Mutating a nanobody against a NIPSNAP domain-containing protein

How does one binder accommodate charged side chains, which favor water, right beside oily ones, which favor burial? That was the problem posed by this site on a NIPSNAP domain-containing protein, where glutamates and lysines lay among aromatic and aliphatic residues. Every structure and every effect on binding described here was computed rather than measured.

The target sequence was: MIYRRKTYIVESTFVEEFNQLFNEILLPSQLKYGARLIGRWLIDKDENNTEVFAMWEYDSYEDYERIESQIKSDKEHVMKVQKRFDQIGRERLKQVLKEDIKQEFVKSTVTREKTILN

The starting nanobody was: EVQLVESGGGLVQPGGSLRLSCAASGFTFEYFEMSWVRQAPGKGLEWVATIGPLGFVTDYVDSVQGRFTISRDNAKKSLYLQMNSLRAEDTAVYYCARPSPFGYRSPEGIDKRGQGTLVTVSS

Backbone model:
């Protein structure tokens, strides 16, 4: 089991639209190819910026690489994402979705069986 | 302060070989897939190759399949492109690139790239 944390900094006025993009387009594609979402959260950084992060579970690093390759090769999915980017506006996206995107692979300190209550 | 610095470009005859290198800093290199993209004179950007964070999966544009090999050394935070059997149409500025999280093996899906290294394939 390996775990991946994906972190974005977005303008707070974009958060609702970003959540819609995730829930309607990004998440279904991830699930289709076998990624498992532990959860997705947000935290206010300041008046204008919100941090959004998700935790993903995979069987292995090779499984993660295979899943990502399959998602990015899925032409129907790619078209949906591009259409949504056009609807949001490509110039607006550059302003509201900050360039410092973090991706981290983290280790669990507990087993899944011991996470029922937390 | 993500930085990507390409090197290894130059002038080479058709059928020749070059090895491009990219030094990465300012992020945890081994957590990210990496790509090479190129821009021929007067053309738009073209995706060339991608390698997964630990190198389990590689993929190439059809025109370079079998001639180019992407590789990485995570201990050295470095990305490489071995280019063999070079052709005139491979002439371009080559960029080391970190794809965006929405990257789709296309130039539009680039988060960060370097300043590029020029490869000229000419008789």
């Amino acid at each position: 089991m390996i775990y991946r944390r994906k972190t974005y900094i977005v303008e707070s006025t974009f958060v609702e639209e970003f959540n819609q993009l995730f829930n309607e387009i990004l998440l279904p594609s991830q699930l289709k190819y076998g990624a498992r979402l532990i959860g997705r959260w947000l935290i206010d950084k300041d008046e204008n910026n919100t941090e959004v992060f998700a935790m993903w579970e995979y069987d292995s690093y090779e499984d993660y690489e295979r899943i990502e390759s399959q998602i990015k090769s899925d032409k129907e999915h790619v078209m949906k994402v591009q259409k949504r980017f056009d609807q949001i506006g490509r110039e607006r996206l550059k302003q509201v979705l900050k360039e410092d995107i973090k991706q981290e692979f983290v280790k669990s300190t507990v087993t899944r069986e011991k996470t029922i209550l937390n | 302060e993500v930085q990507l610095v390409e090197s290894g470009g130059g002038l080479v005859q058709p059928g020749g070989s070059l090895r491009l290198s990219c030094a990465a800093s300012g992020f945890t290199f081994e957590y990210f897939e990496m790509s090479w993209v190129r821009q021929a004179p007067g053309k738009g950007l073209e995706w060339v190759a991608t390698i997964g964070p630990l190198g389990f999966v590689t993929d190439y544009v059809d025109s370079v399949q079998g001639r180019f090999t992407i590789s990485r050394d995570n201990a050295k935070k470095s990305l490489y492109l071995q280019m063999n059997s070079l052709r005139a149409e491979d002439t371009a500025v080559y960029y080391c690139a970190r794809p965006s999280p929405f990257g789709y093996r296309s130039p539009e899906g680039i988060d960060k790239r370097g300043q590029g290294t020029l490869v000229t394939v000419s008789s």

Residues were numbered sequentially along each chain, without an antibody scheme. At the start, the nanobody's CDR2 loop lay against the target helix bearing Y61 and E65, CDR3 reached target Y8, L26 and F85, and CDR1 met a strand at target Q103.

The first round tried P101->Y in CDR3, and predicted binding was essentially unchanged. Proline had rested against target Y8 and I101. Tyrosine kept Y8, added a backbone hydrogen bond to it and exchanged I101 for L97, apparently an even trade. Proline stayed.

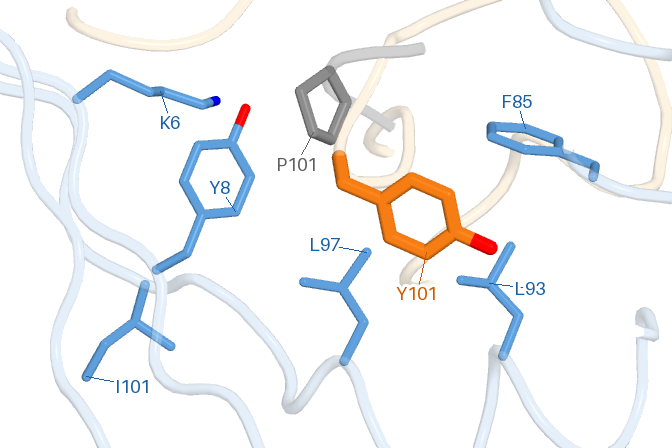
P101->Y is shown with the old side chain in gray, the new in orange and target residues, including Y8, L97 and I101, in blue. Each close-up shows one of several predicted models, with close polar atoms joined by dashes; the text follows the consensus of the predictions, so the two can differ.

In CDR2, P53->Y was predicted to weaken binding relative to the starting design. Proline had fitted against target Y64 and E65, whereas the variant could not be placed reliably. The loop may have needed proline's compactness or rigidity.

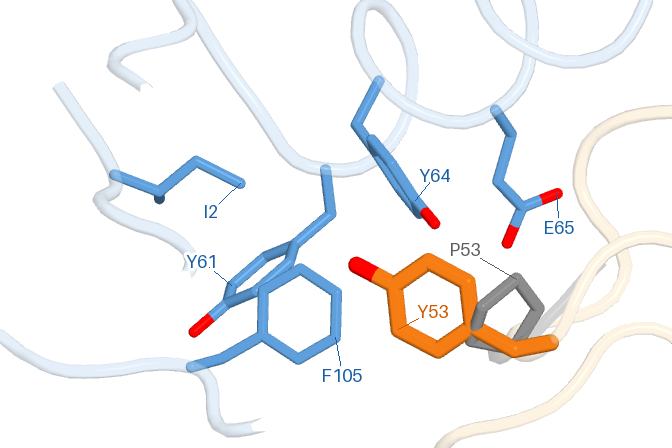
P53->Y is shown near target Y61, Y64 and E65.

Next door, L54->K was expected to enhance affinity greatly. Like leucine, lysine lay against target Y61 and made a backbone hydrogen bond to E65, while binder Y31 and E33 lost packing against target Q103 and K72, respectively. These contacts did not explain the gain. A positive charge may have suited the acidic helix around target E62 and E65, although no salt bridge from K54 appeared. This became the best design so far.

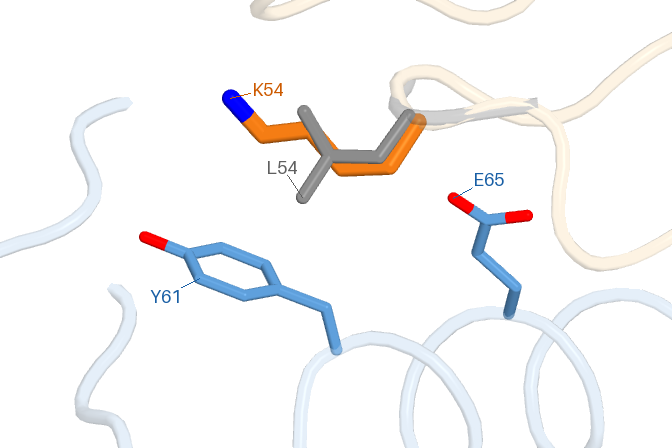
L54->K is shown beside target Y61 and E65.

On that background, F56->D was far inferior by the score. The binder's phenylalanine had covered target Y61, E62 and E65, and with aspartate no dependable pose emerged. Removing the ring and setting a negative charge beside two glutamates was a plausible cause.

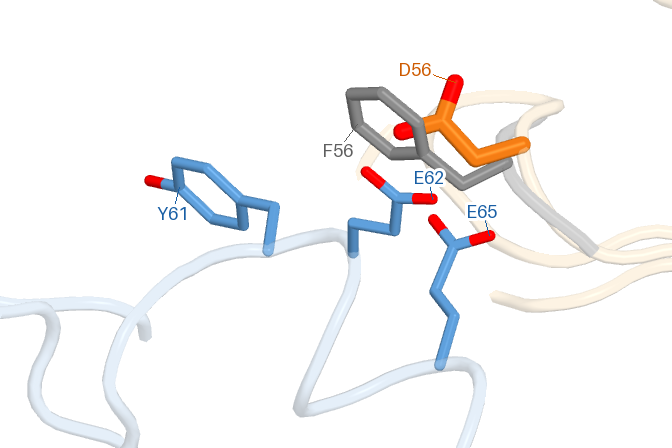
F56->D is laid onto the earlier design's pose, with target Y61, E62 and E65.

The next round, R105->N in CDR3, was predicted to strengthen binding. Arginine had hydrogen-bonded to target S69 and S73, whereas asparagine only grazed K72, and binder V57 lost its contact with target R66. Nothing there accounted for the improvement, though holding a long, flexible arginine in place can cost more than its hydrogen bonds repay. N105 joined K54 in the best design so far.

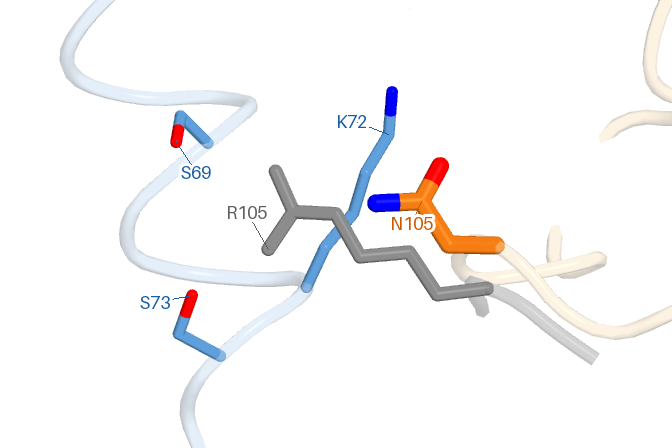
R105->N is shown with target S69, K72 and S73.

With both mutations in place, V57->W was expected to reduce affinity sharply. Valine had touched target E65 and made a backbone hydrogen bond to it. Tryptophan bonded to the backbone of E65 and also reached S69 and K72, but binder P53 lost target Y64, and binder G55 lost its hydrogen bond to E65. The large ring seemed to gain surface by unseating the rest of CDR2.

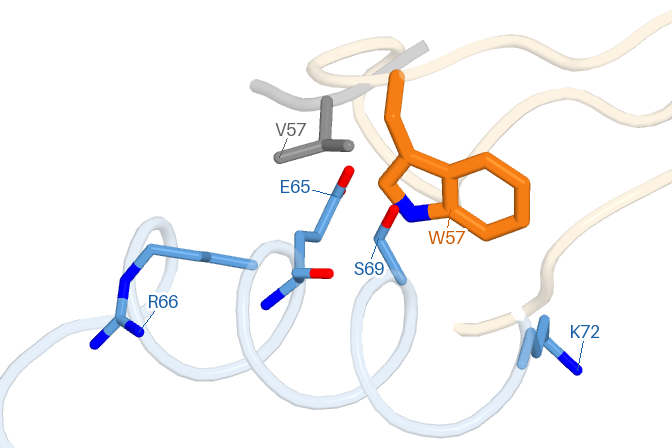
V57->W is shown with target E65, R66, S69 and K72.

In CDR3, S100->K made little difference to the score. Serine had skimmed target E99 and I101, and lysine skimmed only I101. Binder D111 no longer sat near the like charge of target E99, but that brought no net predicted benefit, and serine was retained.

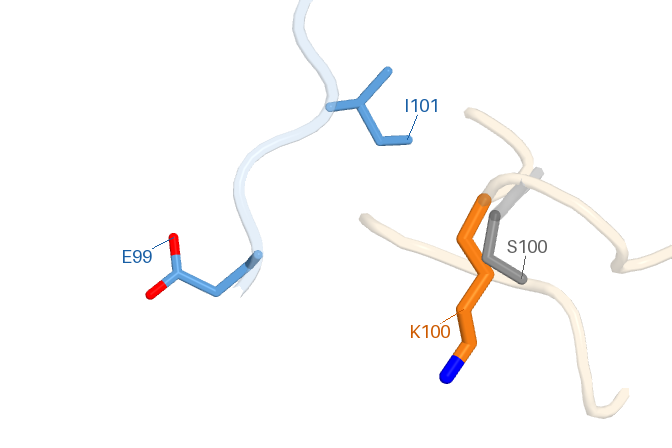
S100->K is shown near target E99 and I101.

Further along that loop, Y104->P was predicted to weaken binding. Tyrosine had nestled among target K72, H77, V78 and V81 and hydrogen-bonded to H77. Proline reached only V78, so the lost packing and polar contact probably explained the decline.

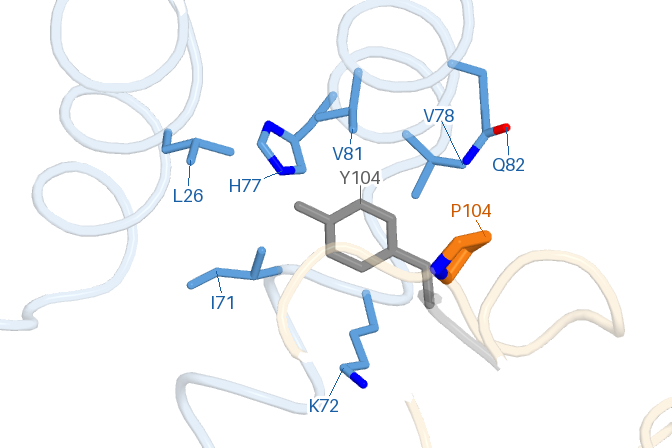
Y104->P is shown with target residues including K72, H77, V78 and V81.

Back in CDR2, G52->A was far inferior by the score to the best design so far. Glycine had scarcely met target E65. Alanine pressed against it, and binder V57 gained target S69, but binder Y31, F32 and P53 lost their respective contacts with target F105, Q103 and Y64. A single methyl group appeared enough to shift both CDR1 and CDR2.

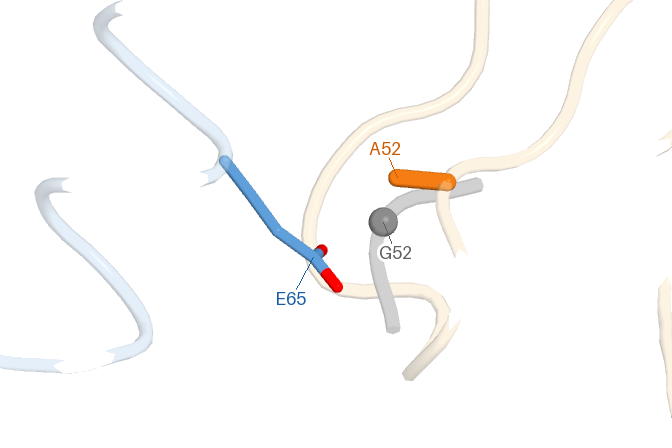
G52->A is shown beside target E65.

The mutation F56->Y left expected affinity about where it was. Tyrosine preserved the packing on target Y61, E62 and E65 and the backbone hydrogen bond to E65. The added hydroxyl seemed tolerated without contributing, so phenylalanine remained.

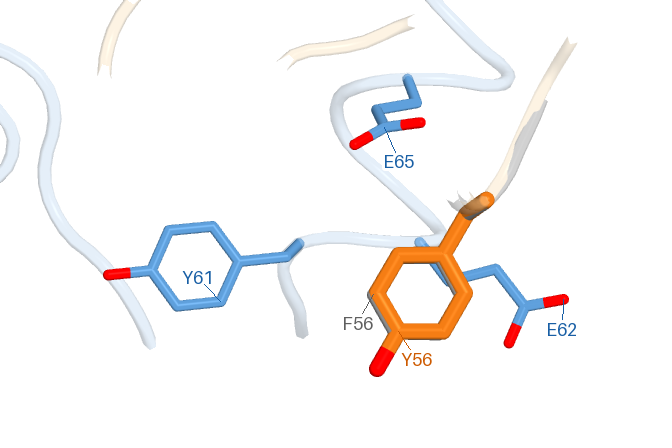
F56->Y is shown with target Y61, E62 and E65.

At the same position, F56->N was expected to reduce affinity. Asparagine still touched target E62 and E65 and even added a hydrogen bond to E65, but it gave up Y61, and binder G55 lost its own bond to E65. Alongside the aspartate and tyrosine results, this suggested that an aromatic ring reaching Y61 mattered more than another polar contact.

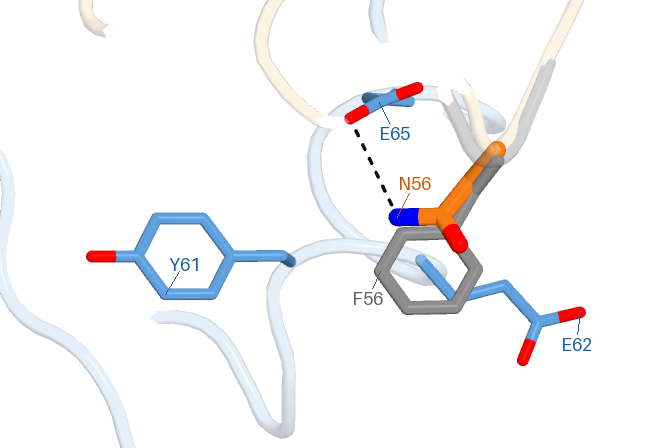
F56->N is shown with target Y61, E62 and E65.

Then came K54->F, which scored about level with the best design so far. Phenylalanine kept lysine's contact with target Y61 and its backbone bond to E65, and added packing against E65 and F105. The extra packing may have offset the loss of charge, so a cation was evidently not the only option. Lysine was kept.

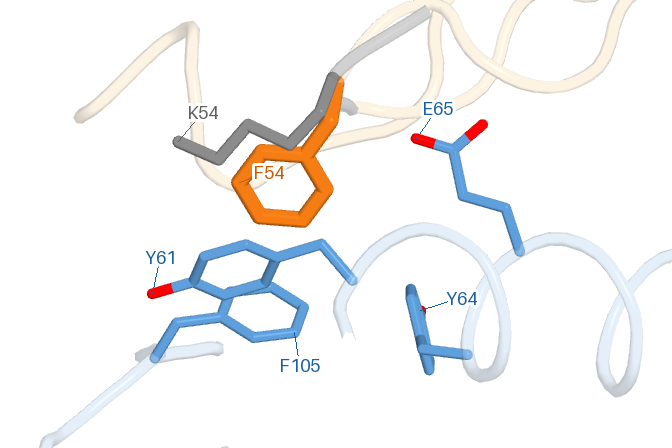
K54->F is shown among target Y61, Y64, E65 and F105.

G52->V was predicted to weaken binding greatly. Where glycine had just brushed target E65, valine yielded no trustworthy arrangement of the complex. That left no contacts to interpret, but a branched side chain would plausibly crowd a spot that seemed too tight for alanine.

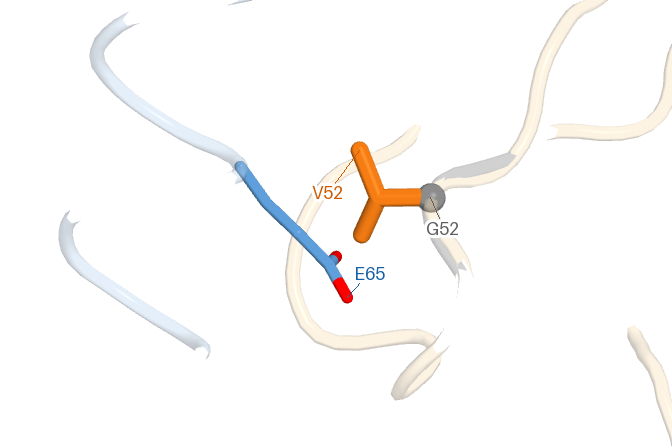
G52->V is laid onto the earlier design's pose, beside target E65.

With G52->S, affinity was expected to be much reduced. Serine touched and hydrogen-bonded to target E65, and binder V57 gained target S69. However, binder Y31 lost its backbone bond to target Q103 and its packing on E104 and F105. The local gain apparently came at the expense of CDR1.

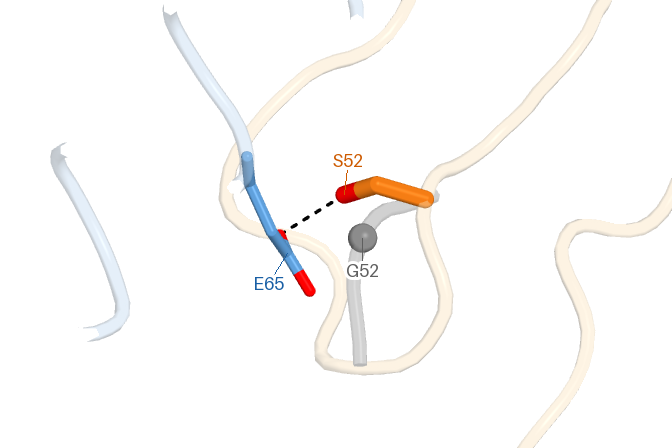
G52->S is shown beside target E65.

Another CDR2 glycine was changed in G55->Y, which was far inferior by the score. Glycine had made a backbone hydrogen bond to target E65, and the variant's placement was too uncertain to read. Glycine permits backbone angles that other residues resist, and this turn may have depended on them.

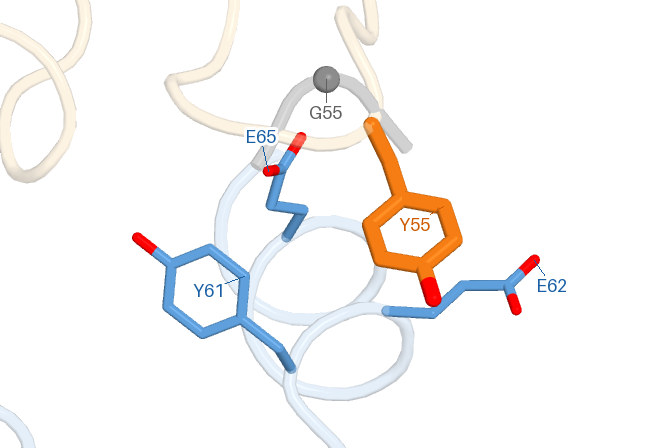
G55->Y is shown near target Y61, E62 and E65.

The round testing K54->Y predicted weaker binding. Tyrosine retained the contact with target Y61 and the backbone bond to E65 and added F105, but lacked the packing on E65 that phenylalanine had made. Perhaps its hydroxyl kept the ring from settling well enough to make up for the lost charge.

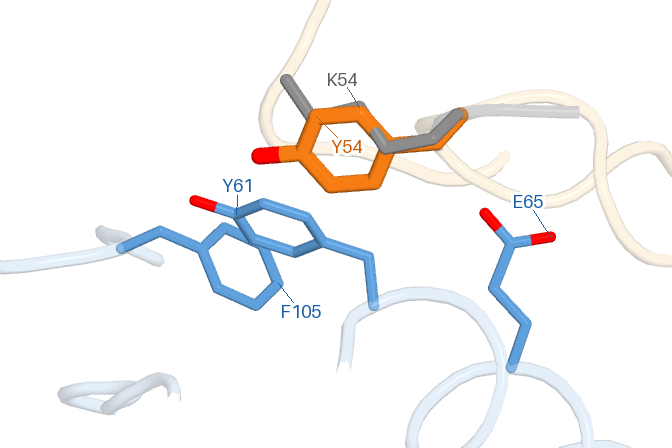
K54->Y is shown with target Y61, E65 and F105.

G52->W was expected to reduce affinity severely. Tryptophan spread across target E65, E68, S69 and K72, far beyond glycine's reach, yet binder Y31 again lost its hold on target Q103, E104 and F105. New contact with the helix seemed unable to replace contact with the strand.

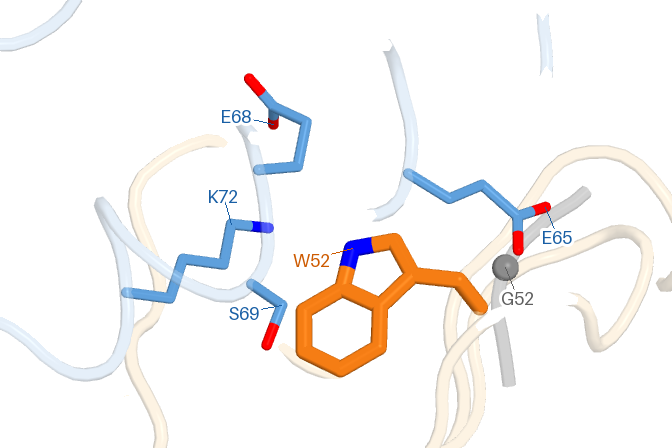
G52->W is shown with target E65, E68, S69 and K72.

G55->I was predicted to weaken binding greatly. The backbone hydrogen bond to target E65 survived, so the contacts offered no explanation. Strain from forcing a branched residue into a glycine turn was a reasonable inference, consistent with the tyrosine result.

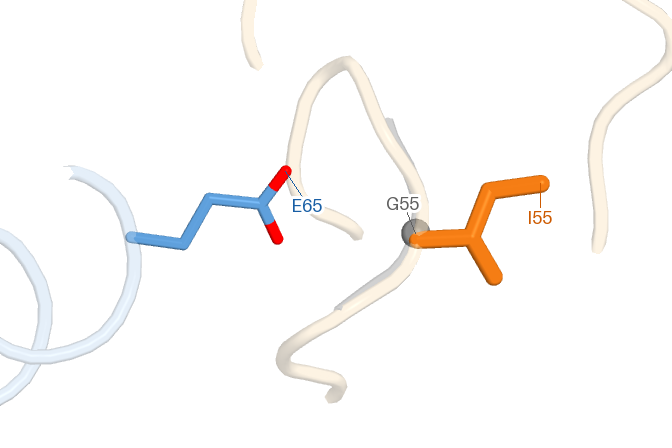
G55->I is shown beside target E65.

The best design overall therefore carried L54->K and R105->N. It was far superior to the start by the score, and its interface was modelled with confidence.

Its sequence was: EVQLVESGGGLVQPGGSLRLSCAASGFTFEYFEMSWVRQAPGKGLEWVATIGPKGFVTDYVDSVQGRFTISRDNAKKSLYLQMNSLRAEDTAVYYCARPSPFGYNSPEGIDKRGQGTLVTVSS

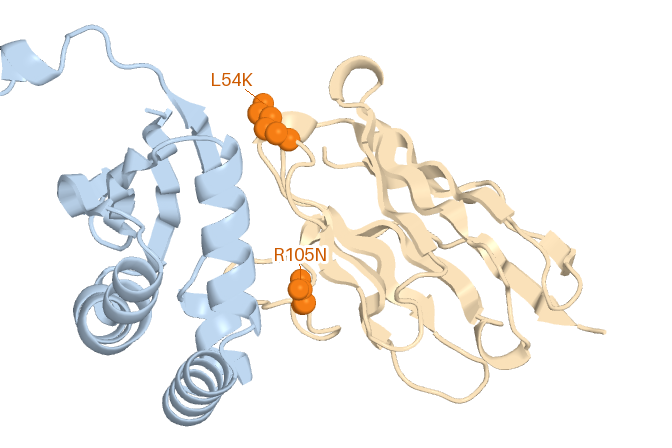
The whole final complex is shown with the target in pale blue, the binder in pale orange and the side chains from L54->K and R105->N as orange spheres.

What did this target want from a binder? The predictions favored a CDR2 whose residues 54 to 57 made backbone hydrogen bonds to target E65, with glycine at 52 and 55, proline at 53 and compact valine rather than tryptophan at 57. Against target Y61, they favored lysine or phenylalanine at binder position 54, and phenylalanine or tyrosine at 56. In CDR3, they preferred tyrosine to proline at 104 and asparagine to arginine at 105, while 100 and 101 each tolerated the one change tried. Binder Y31 on the target strand and binder F102 against target Y8, L26 and F85 also carried the modelled interface, though neither was mutated.

The predictions argued against replacing either of those glycines, putting a small polar or acidic residue at 56, or adding bulk that dislodged neighboring contacts. A new hydrogen bond or a larger footprint at one residue was a poor guide unless the rest of the interface stayed in place.